Our starting design is an antibody Fv modelled against a bacterial transcriptional accessory protein, possibly just one domain of it.

The target sequence: MAFPLDPRDKIETFEFDPRVKTPEDLVTGMELPGIVTNITNFGAFVDIGVHQDGLVHISQLAYRFVKDPNEVVKLHQHVRVKVLEVDRRRHRISLTMKF

The starting antibody: VH: QVQLVQSGSELKKPGASVRISCKASGYTFTSYDLNWVRQAPGQGLEWMGWIIVKLGAITYAQAFTGRFVFSLDTSVNTAYLQINSLEAGDTAVYYCARDGEEEGPAFGYWGQGTLVTVSS VL: QSALTQPPSASGSPGQSVTISCTGTSSDVGKLKYVSWYQQHPGSAPKLIIYEVSKRPSGVPDRFSGSKSGNTASLTVSGLQAEDEADYYCSSEAQDGAIVFGGGTKLTVL

Predicted starting complex, target first:
């Protein structure tokens, strides 16, 4: 006997931007929705739906000085980010929240 | 012919400051990150942090978030490490190092090192 | 305290093989996703000899090889020569993106 799902449990959703599927789809200046996946002492890693997290460097989290990224973002938080650089050789996507 | 040429050795007293330079050539300076690595006499390698040169974004390793200041002058393809309020424990060889082309987070190119000696 | 543990020394005779281990001792580095090895002769800067666990830069002899199993990476130097006497460091990326070096292994060729 299965419990019925409340259809309202799924109304609040997060969706990645459908324009991008892989890092090759990214261009500098794109504004994208993302989810914070990891927080480190020098920034926040953000999933933007391209199978590779980008990094929002600590200097890019807010227009103020940020000593601890946990003051600005939380794990699993939905954020908006802008692409600063895509470096395929170093497997790095650089993002900003300052825009 | 990637080259990282560092400034010469320094002899300093405690409380002074020093600034080490690392001049890059043979590649597009803004296309690669630079790292600073410390090696105290007879000791191992210690990562101090890096600079994403294209963005001017500076990251310090936790142990180096105080008296150590990284900077760049892209007009002369040069990175700097400044150490303020020198202590005897700062005596070490300091290296700048660059990522390789397709090596991921691995340091394919190193400066020759700059010895800083701090003594009374 | 380094999160990558190496034996402080290793030795072998000319022509033999020696393996140097590098073990991640915390969850931060235990995955060893990217492992590099550096050779350092006295008075010289380190030289990259292995990257991405097992790849060699151009100009590094094929008697240097790298591998990984679980949370331990290994550098094997086969056909030991006198010039292989040096300090060897492993390095990897911690979970937070910081670079970590092992404590180093002094290789002596007897």
């Amino acid at each position: 006997m299965a419990f019925p799902l409340d259809p309202r449990d799924k109304i609040e959703t997060f969706e990645f931007d459908p324009r991008v599927k892989t890092p090759e789809d990214l261009v500098t200046g794109m504004e994208l929705p993302g989810i914070v996946t990891n927080i480190t002492n020098f920034g926040a890693f953000v999933d933007i739906g391209v199978h590779q997290d980008g990094l929002v460097h600590i200097s890019q989290l807010a227009y103020r000085f940020v000593k601890d990224p946990n003051e600005v973002v939380k794990l699993h938080q939905h954020v908006r980010v802008k692409v600063l650089e895509v470096d395929r050789r170093r497997h790095r996507i650089s993002l900003t929240m300052k825009f | 012919q990637v080259q990282l040429v560092q400034s010469g050795s320094e002899l300093k007293k405690p409380g002074a400051s020093v600034r080490i330079s690392c001049k890059a050539s043979g590649y597009t300076f803004t296309s690669y990150d630079l790292n600073w690595v410390r090696q105290a006499p007879g000791q191992g390698l210690e990562w101090m942090g890096w600079i994403i040169v294209k963005l001017g974004a500076i990251t310090y390793a936790q142990a180096f978030t105080g008296r150590f200041v990284f900077s760049l002058d892209t007009s002369v393809n040069t990175a700097y490490l400044q150490i303020n309020s020198l202590e005897a424990g700062d005596t070490a060889v300091y290296y700048c190092a660059r990522d390789g082309e397709e090596e991921g987070p691995a340091f394919g190119y190193w400066g020759q090192g700059t010895l800083v000696t701090v003594s009374s | 305290q380094s999160a990558l543990t190496q034996p402080p020394s290793a030795s072998g005779s000319p022509g033999q093989s020696v393996t140097i281990s590098c073990t991640g001792t915390s969850s931060d580095v235990g995955k060893l996703k990217y492992v590099s090895w550096y050779q350092q002769h006295p008075g010289s800067a380190p030289k990259l000899i292995i990257y991405e666990v097992s790849k060699r830069p151009s100009g590094v002899p094929d008697r240097f090889s790298g591998s990984k199993s679980g949370n331990t990476a290994s550098l094997t130097v086969s056909g030991l020569q006198a010039e292989d006497e040096a300090d060897y460091y492993c390095s990897s990326e911690a979970q937070d993106g910081a670079i970590v070096f092992g404590g180093g292994t002094k290789l002596t060729v007897l």

Antibody residues carry H: for the heavy chain or L: for the light, numbered sequentially along each, and residues without a prefix belong to the target. All the structures and outcomes we will see are computed, and none is measured in a laboratory.

At the outset, the heavy chain does the gripping. In CDR-H1, H:Asp33 forms a salt bridge with Arg92, and in CDR-H3, H:Asp99 pairs with Arg90. CDR-H2 lies along the target, with H:Ile52 against Arg92, H:Leu55 against Leu84 and H:Ala57 against His57. The backbone of H:Ile58 hydrogen-bonds to His57, as does H:Thr59, which also rests on Phe42. We compare each variant with the best design so far, the incumbent.

## Variant 1, at H:57

Changing H:alanine 57 to methionine, in CDR-H2, is expected to enhance affinity. Alanine reaches only His57, on a target strand. Methionine keeps that contact and extends to Gln60, in a nearby helix, so its long, flexible side chain probably covers surface that a methyl group leaves open. This variant becomes the incumbent.

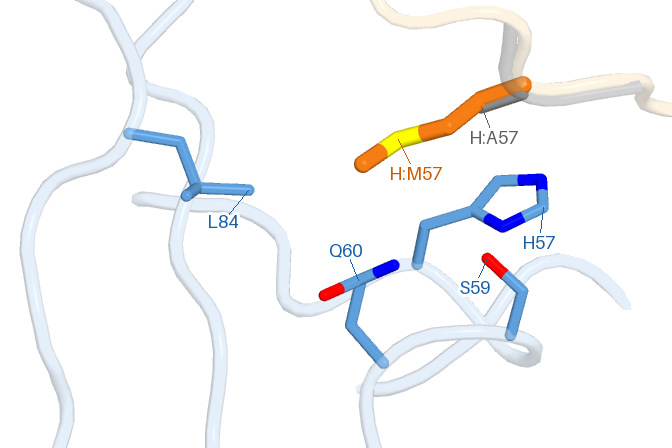
H:alanine 57 to methionine near His57 and Gln60, with the old side chain gray, the new one orange and target residues blue. These views use one predicted model apiece and draw its polar contacts as dashes; the text goes by what most predictions agree on, which may be fewer bonds.

## Variant 2, at H:55

Also in CDR-H2, H:leucine 55 to glutamine is predicted to be severely damaging. In the incumbent, the leucine merely grazes Glu85 and Ser94, and the variant yields no reliable pose to inspect. Such faint contacts do not explain the loss, though a polar amide may sit badly so close to Leu84. Leucine stays.

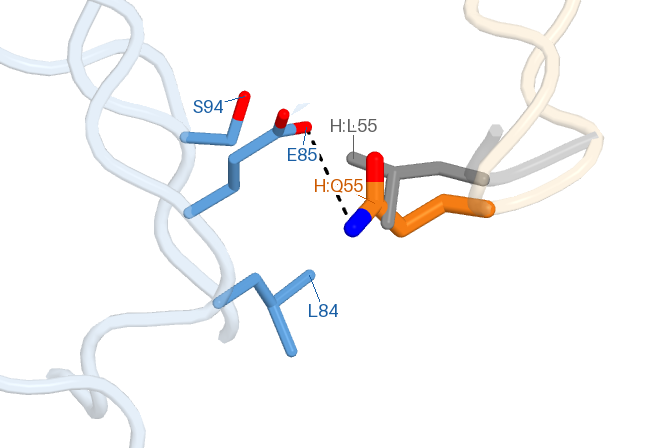
H:leucine 55 to glutamine, with Leu84, Glu85 and Ser94.

## Variant 3, at H:57

Taking H:methionine 57 to serine is expected to reduce affinity. The packing on His57 and Gln60 disappears, and serine finds no lasting partner. Elsewhere, H:Asp99 loses a salt bridge it has with Arg89 in the incumbent. A short, polar side chain seems unable to span this gap, so we keep methionine.

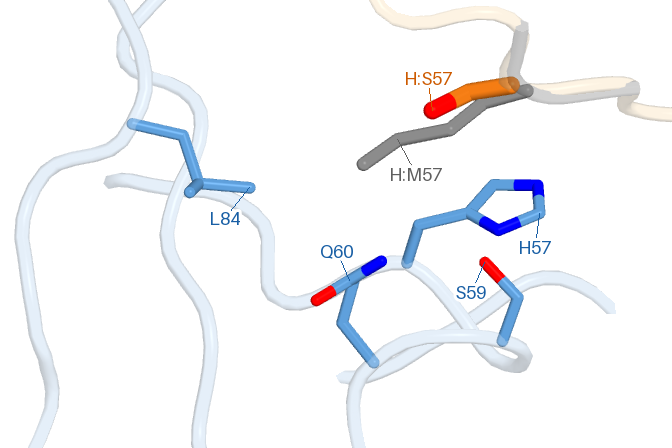
H:methionine 57 to serine, with His57 and Gln60.

## Variant 4, at L:34

In CDR-L1, L:tyrosine 34 to glutamate is predicted to be tolerated, with no real change. Tyrosine both hydrogen-bonds to His91 and lies against it, while glutamate retains only the hydrogen bond. The ring is apparently dispensable here, but with nothing gained, the incumbent stands.

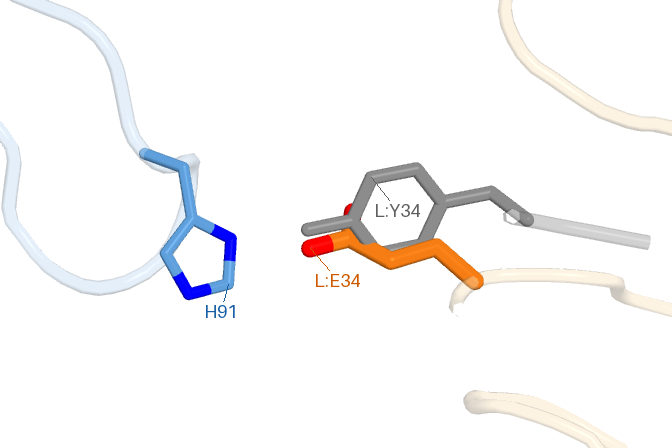
L:tyrosine 34 to glutamate, with His91.

## Variant 5, at L:97

The replacement of L:glycine 97 by tryptophan, in CDR-L3, is predicted to be advantageous. Glycine hardly meets Phe42. Tryptophan settles against Phe45, Leu55 and Arg92, and its backbone hydrogen-bonds to Arg92. A broad aromatic ring is a natural match for this largely nonpolar patch on the target's strands.

The surroundings rearrange as well. L:Glu93 takes over the salt bridge to Arg92 from H:Asp33, while H:Ile52 leaves Arg92 and H:Trp47 leaves Phe42. We carry the tryptophan forward alongside H:Met57.

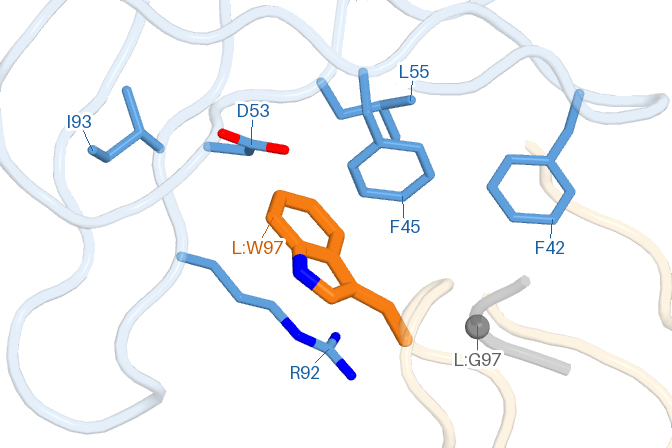
L:glycine 97 to tryptophan, with Phe42, Phe45, Leu55 and Arg92.

## Variant 6, at L:34

With L:tyrosine 34 to histidine, predicted affinity is essentially unchanged. Histidine keeps the packing on His91 and gives up the hydrogen bond, the reverse of what glutamate does. Either kind of contact appears sufficient, and tyrosine remains.

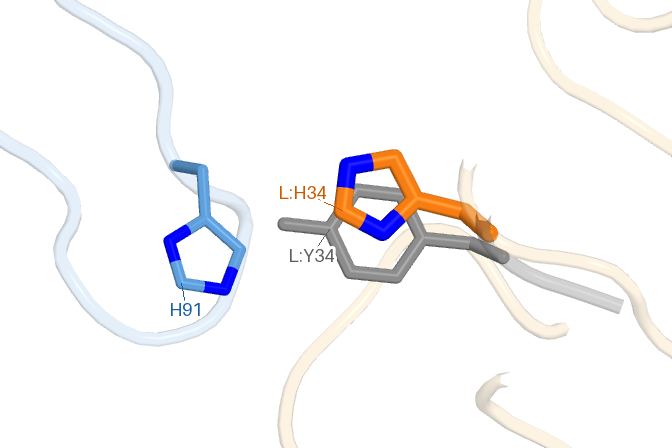
L:tyrosine 34 to histidine, with His91.

## Variant 7, at H:58

Back in CDR-H2, H:isoleucine 58 to histidine is predicted to be neutral. Both residues hydrogen-bond to His57 through the backbone, which plausibly makes the side chain a secondary matter. H:Asp99 and H:Gly100 lose their links to Arg89 at no evident cost. We stay with isoleucine.

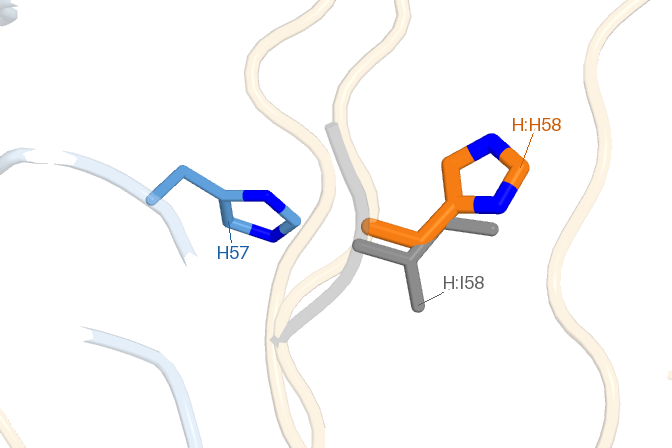
H:isoleucine 58 to histidine, with His57.

## Variant 8, at H:33

Turning to CDR-H1, H:aspartate 33 to tryptophan is expected to reduce affinity. The aspartate now forms a salt bridge with Arg90, although it lies near the like charge of Asp87. Tryptophan removes both interactions and leans on Arg92. That packing seems a poor exchange for a small acid among arginines, and the incumbent holds.

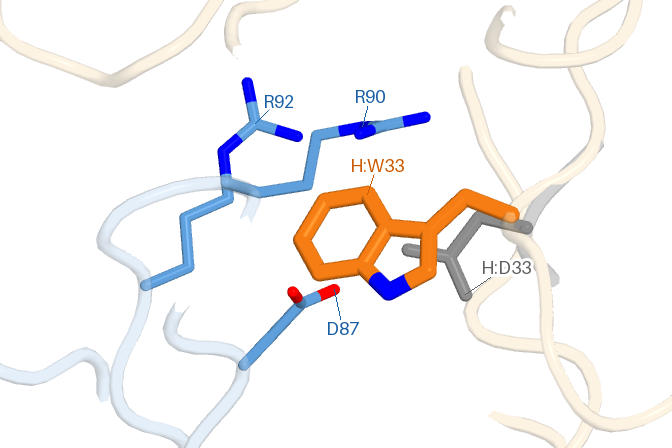
H:aspartate 33 to tryptophan, with Asp87, Arg90 and Arg92.

## Variant 9, at H:33

For H:aspartate 33 to arginine, the prediction is a steep fall in affinity. No dependable pose emerges, so we can reason only from the incumbent. Arginine might suit Asp87, but it would replace the salt bridge to Arg90 with a bulky positive group near both Arg90 and Arg92. We retain aspartate.

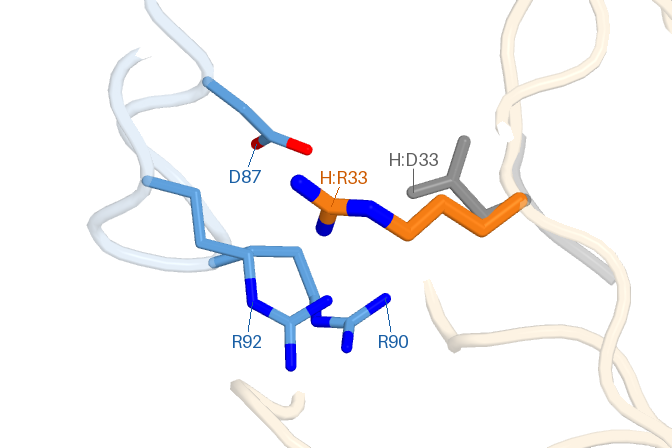
H:aspartate 33 to arginine, with the variant laid onto the earlier design's pose near Asp87, Arg90 and Arg92.

## Variant 10, at H:50

Exchanging H:tryptophan 50 for glutamine, in CDR-H2, is expected to enhance affinity. The tryptophan only brushes Arg92, whereas glutamine hydrogen-bonds to it, and an amide oxygen is a good acceptor for arginine.

Meanwhile, H:Lys54 gains packing and a salt bridge with Glu85, and H:Gln62 bonds to Asn41. In return, H:Tyr32 lets go of Arg89, H:Asp33 of Arg90 and H:Leu55 of Leu84. The benefit may come from this resettling as well as from the direct bond. H:Gln50 joins the incumbent.

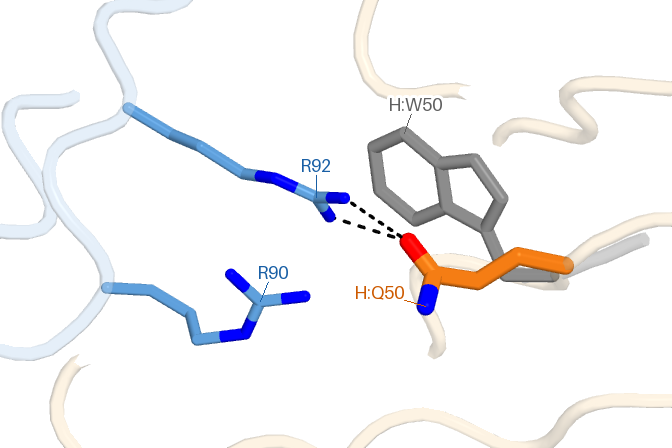
H:tryptophan 50 to glutamine, with Arg90 and Arg92.

## Variant 11, at L:97

Replacing L:tryptophan 97 with glutamate is predicted to be damaging. Tryptophan here covers Phe45, Leu55, Arg92 and Ile93, while glutamate touches only Phe45. L:Glu93 also loses its salt bridge to Arg92. The heavy chain recovers contacts with Arg89, Arg90 and Arg92, but these apparently cannot make up for uncovering the nonpolar patch. Tryptophan stays.

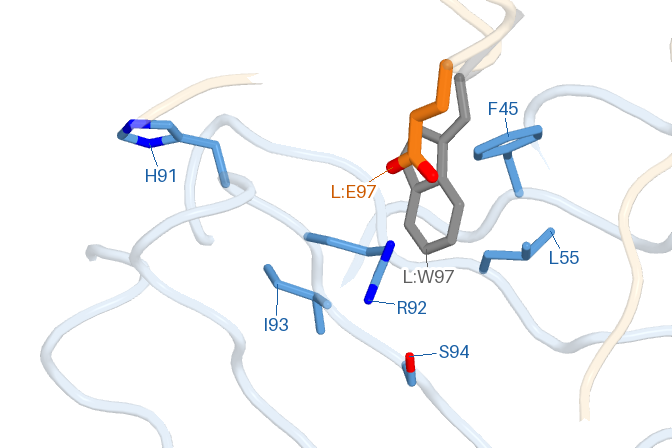
L:tryptophan 97 to glutamate, with Phe45, Leu55, Arg92 and Ile93.

## Variant 12, at H:55

Going from H:leucine 55 to tryptophan is expected to reduce affinity. Yet where leucine skims Glu85 and Ser94, tryptophan hydrogen-bonds to Glu85 and packs against it, Asp87, Arg92 and Ser94. New salt bridges even appear elsewhere.

However, H:Met57 comes off Gln60, and H:Lys54 stops packing on Glu85. The large ring may displace its neighbors in the loop, so a busier interface need not be a better one. We keep leucine.

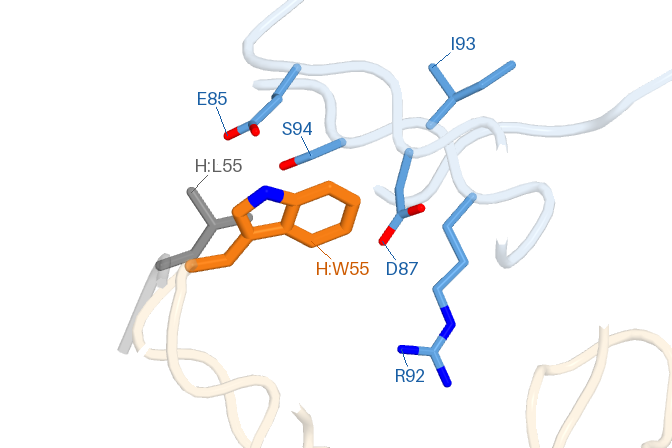
H:leucine 55 to tryptophan, with Glu85, Asp87, Arg92 and Ser94.

## Variant 13, at H:32

In CDR-H1, H:tyrosine 32 to tryptophan is predicted to make little difference. Tyrosine has no consistent target contact in the incumbent. Tryptophan reaches Arg89, which also picks up interactions with H:Asp99 and the backbone of H:Gly104. Arg89 sits in a loop and may be too mobile to reward the extra attention. The incumbent is unchanged.

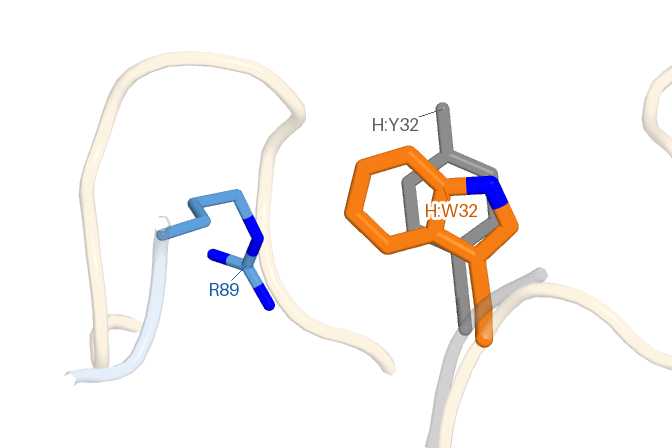
H:tyrosine 32 to tryptophan, with Arg89.

## Variant 14, at H:54

The CDR-H2 replacement H:lysine 54 to glutamate is predicted to be damaging. Lysine lies against Glu85 and forms a salt bridge with it. Glutamate puts a negative charge beside that same acid, and the resulting repulsion is the likely cause. A new backbone hydrogen bond between H:Gly104 and Arg89 does not offset it, so lysine remains.

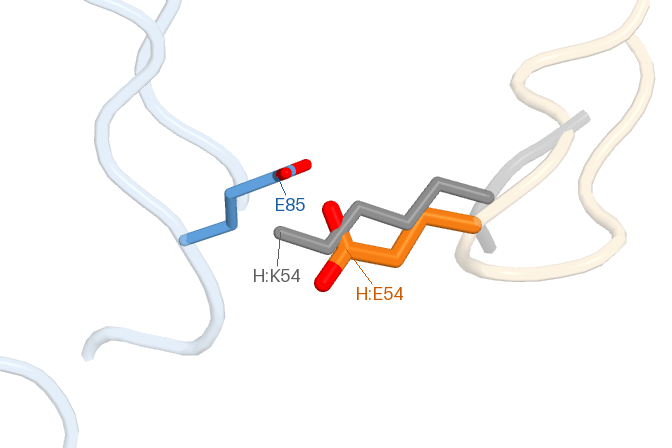
H:lysine 54 to glutamate, with Glu85.

## Variant 15, at H:102

In CDR-H3, H:glutamate 102 to serine is predicted to be tolerated, without gain. Both side chains are at the fringe of Arg89 and Arg90, so the charge probably contributes little. His91 trades its hydrogen bond with L:Tyr34 for one with H:Glu103, and the backbone of L:Trp97 bonds to Arg92. We leave the glutamate in place.

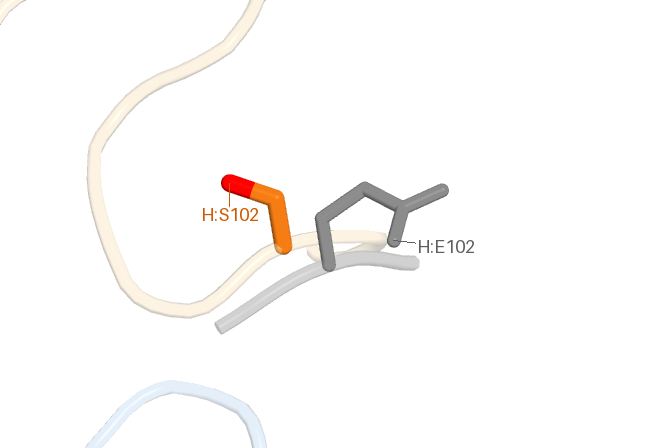
H:glutamate 102 to serine, with no target residue close enough to be drawn.

## Variant 16, at H:100

Nearby in CDR-H3, H:glycine 100 to asparagine leaves expected affinity about where it is. The hydrogen bond to Arg89 comes from the backbone and survives the replacement. H:Tyr32 and H:Asp99 regain Arg89, and H:Asp33 regains Arg90, yet these additions bring no clear benefit. Glycine stays.

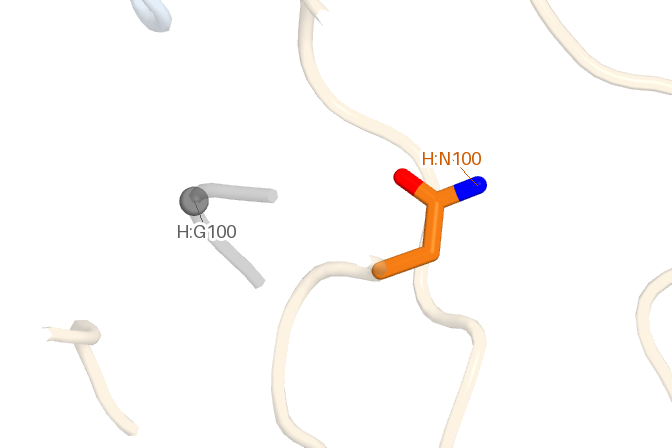
H:glycine 100 to asparagine, with the old binder laid onto the new pose and no target residue close enough to be drawn.

## Variant 17, at H:55

Changing H:leucine 55 to threonine is expected to reduce affinity sharply. Even the light touch on Glu85 and Ser94 goes, and H:Met57 again loses Gln60. Together with glutamine and tryptophan, this suggests that a medium-sized, nonpolar side chain helps seat CDR-H2, though the direct contacts do not account for so large an effect. The incumbent keeps its leucine.

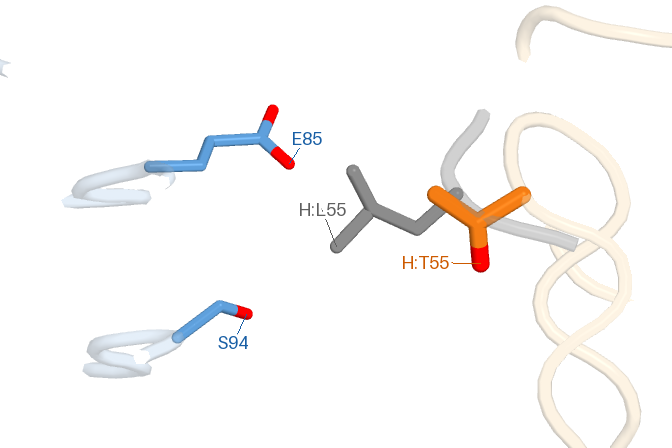
H:leucine 55 to threonine, with Glu85 and Ser94.

## Variant 18, at L:97

Taking L:tryptophan 97 to glycine, the starting residue, is predicted to be highly damaging. All its packing on Phe45, Leu55, Arg92 and Ile93 vanishes, and the framework residues H:Tyr60, H:Gln62 and H:Thr65 release Asn41. H:Asp33, H:Trp47 and H:Ile52 recover earlier contacts without rescuing the design. The ring appears to steady the whole pose, and we retain it.

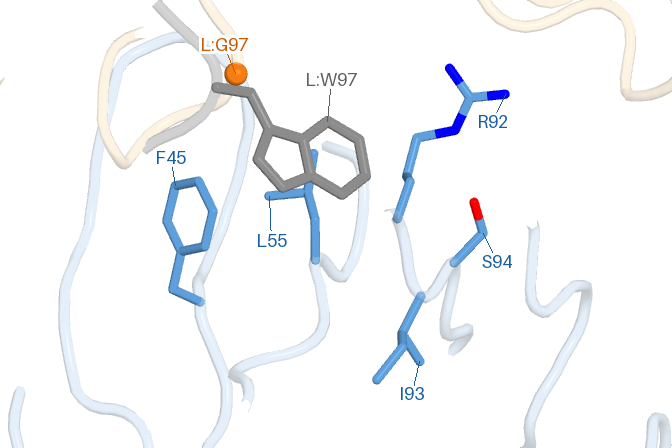
L:tryptophan 97 to glycine, with Phe45, Leu55, Arg92 and Ile93.

## The resulting design

The best design overall is variant 10, which combines H:Met57, L:Trp97 and H:Gln50. It is expected to have much higher affinity than the starting antibody, and its interface is predicted with confidence.

Its sequence: VH: QVQLVQSGSELKKPGASVRISCKASGYTFTSYDLNWVRQAPGQGLEWMGQIIVKLGMITYAQAFTGRFVFSLDTSVNTAYLQINSLEAGDTAVYYCARDGEEEGPAFGYWGQGTLVTVSS VL: QSALTQPPSASGSPGQSVTISCTGTSSDVGKLKYVSWYQQHPGSAPKLIIYEVSKRPSGVPDRFSGSKSGNTASLTVSGLQAEDEADYYCSSEAQDWAIVFGGGTKLTVL

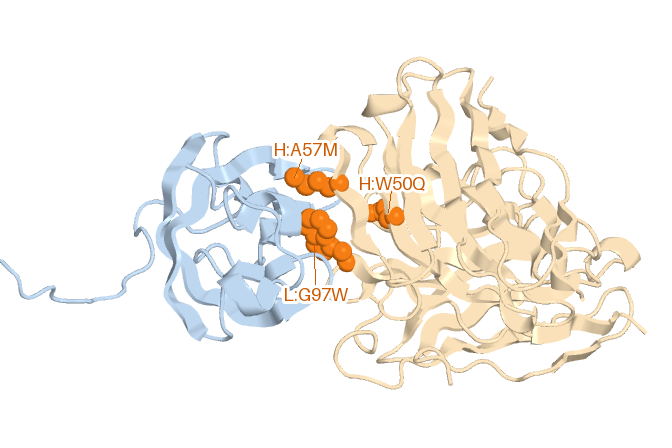
The whole final complex, with the target pale blue, the binder pale orange and the side chains that differ from the start as orange spheres.

So what does this target want? The predictions favor a large aromatic side chain at L:97, covering Phe45, Leu55, Arg92 and Ile93, and a long, nonpolar one at H:57, reaching across His57 to Gln60. They favor a neutral hydrogen-bond acceptor at H:50 for Arg92, a positive charge at H:54 for Glu85, and leucine at H:55, however modest its contacts look.

Around those positions, the modelled interface uses the acids H:Asp99 and L:Glu93 to meet Arg90, with L:Glu93 also serving Arg92. Backbone hydrogen bonds hold His57 and Arg89, and the heavy framework meets Asn41. Positions H:32, H:58, H:100, H:102 and L:34 accept the replacements tried, without predicted gain.

The predictions argue against shrinking L:97 or H:57, placing an acid opposite Glu85, trading the aspartate at H:33 for something bulky or positive, and making H:55 polar or oversized. Above all, they favor covering the nonpolar patch and matching local charge over simply adding contacts.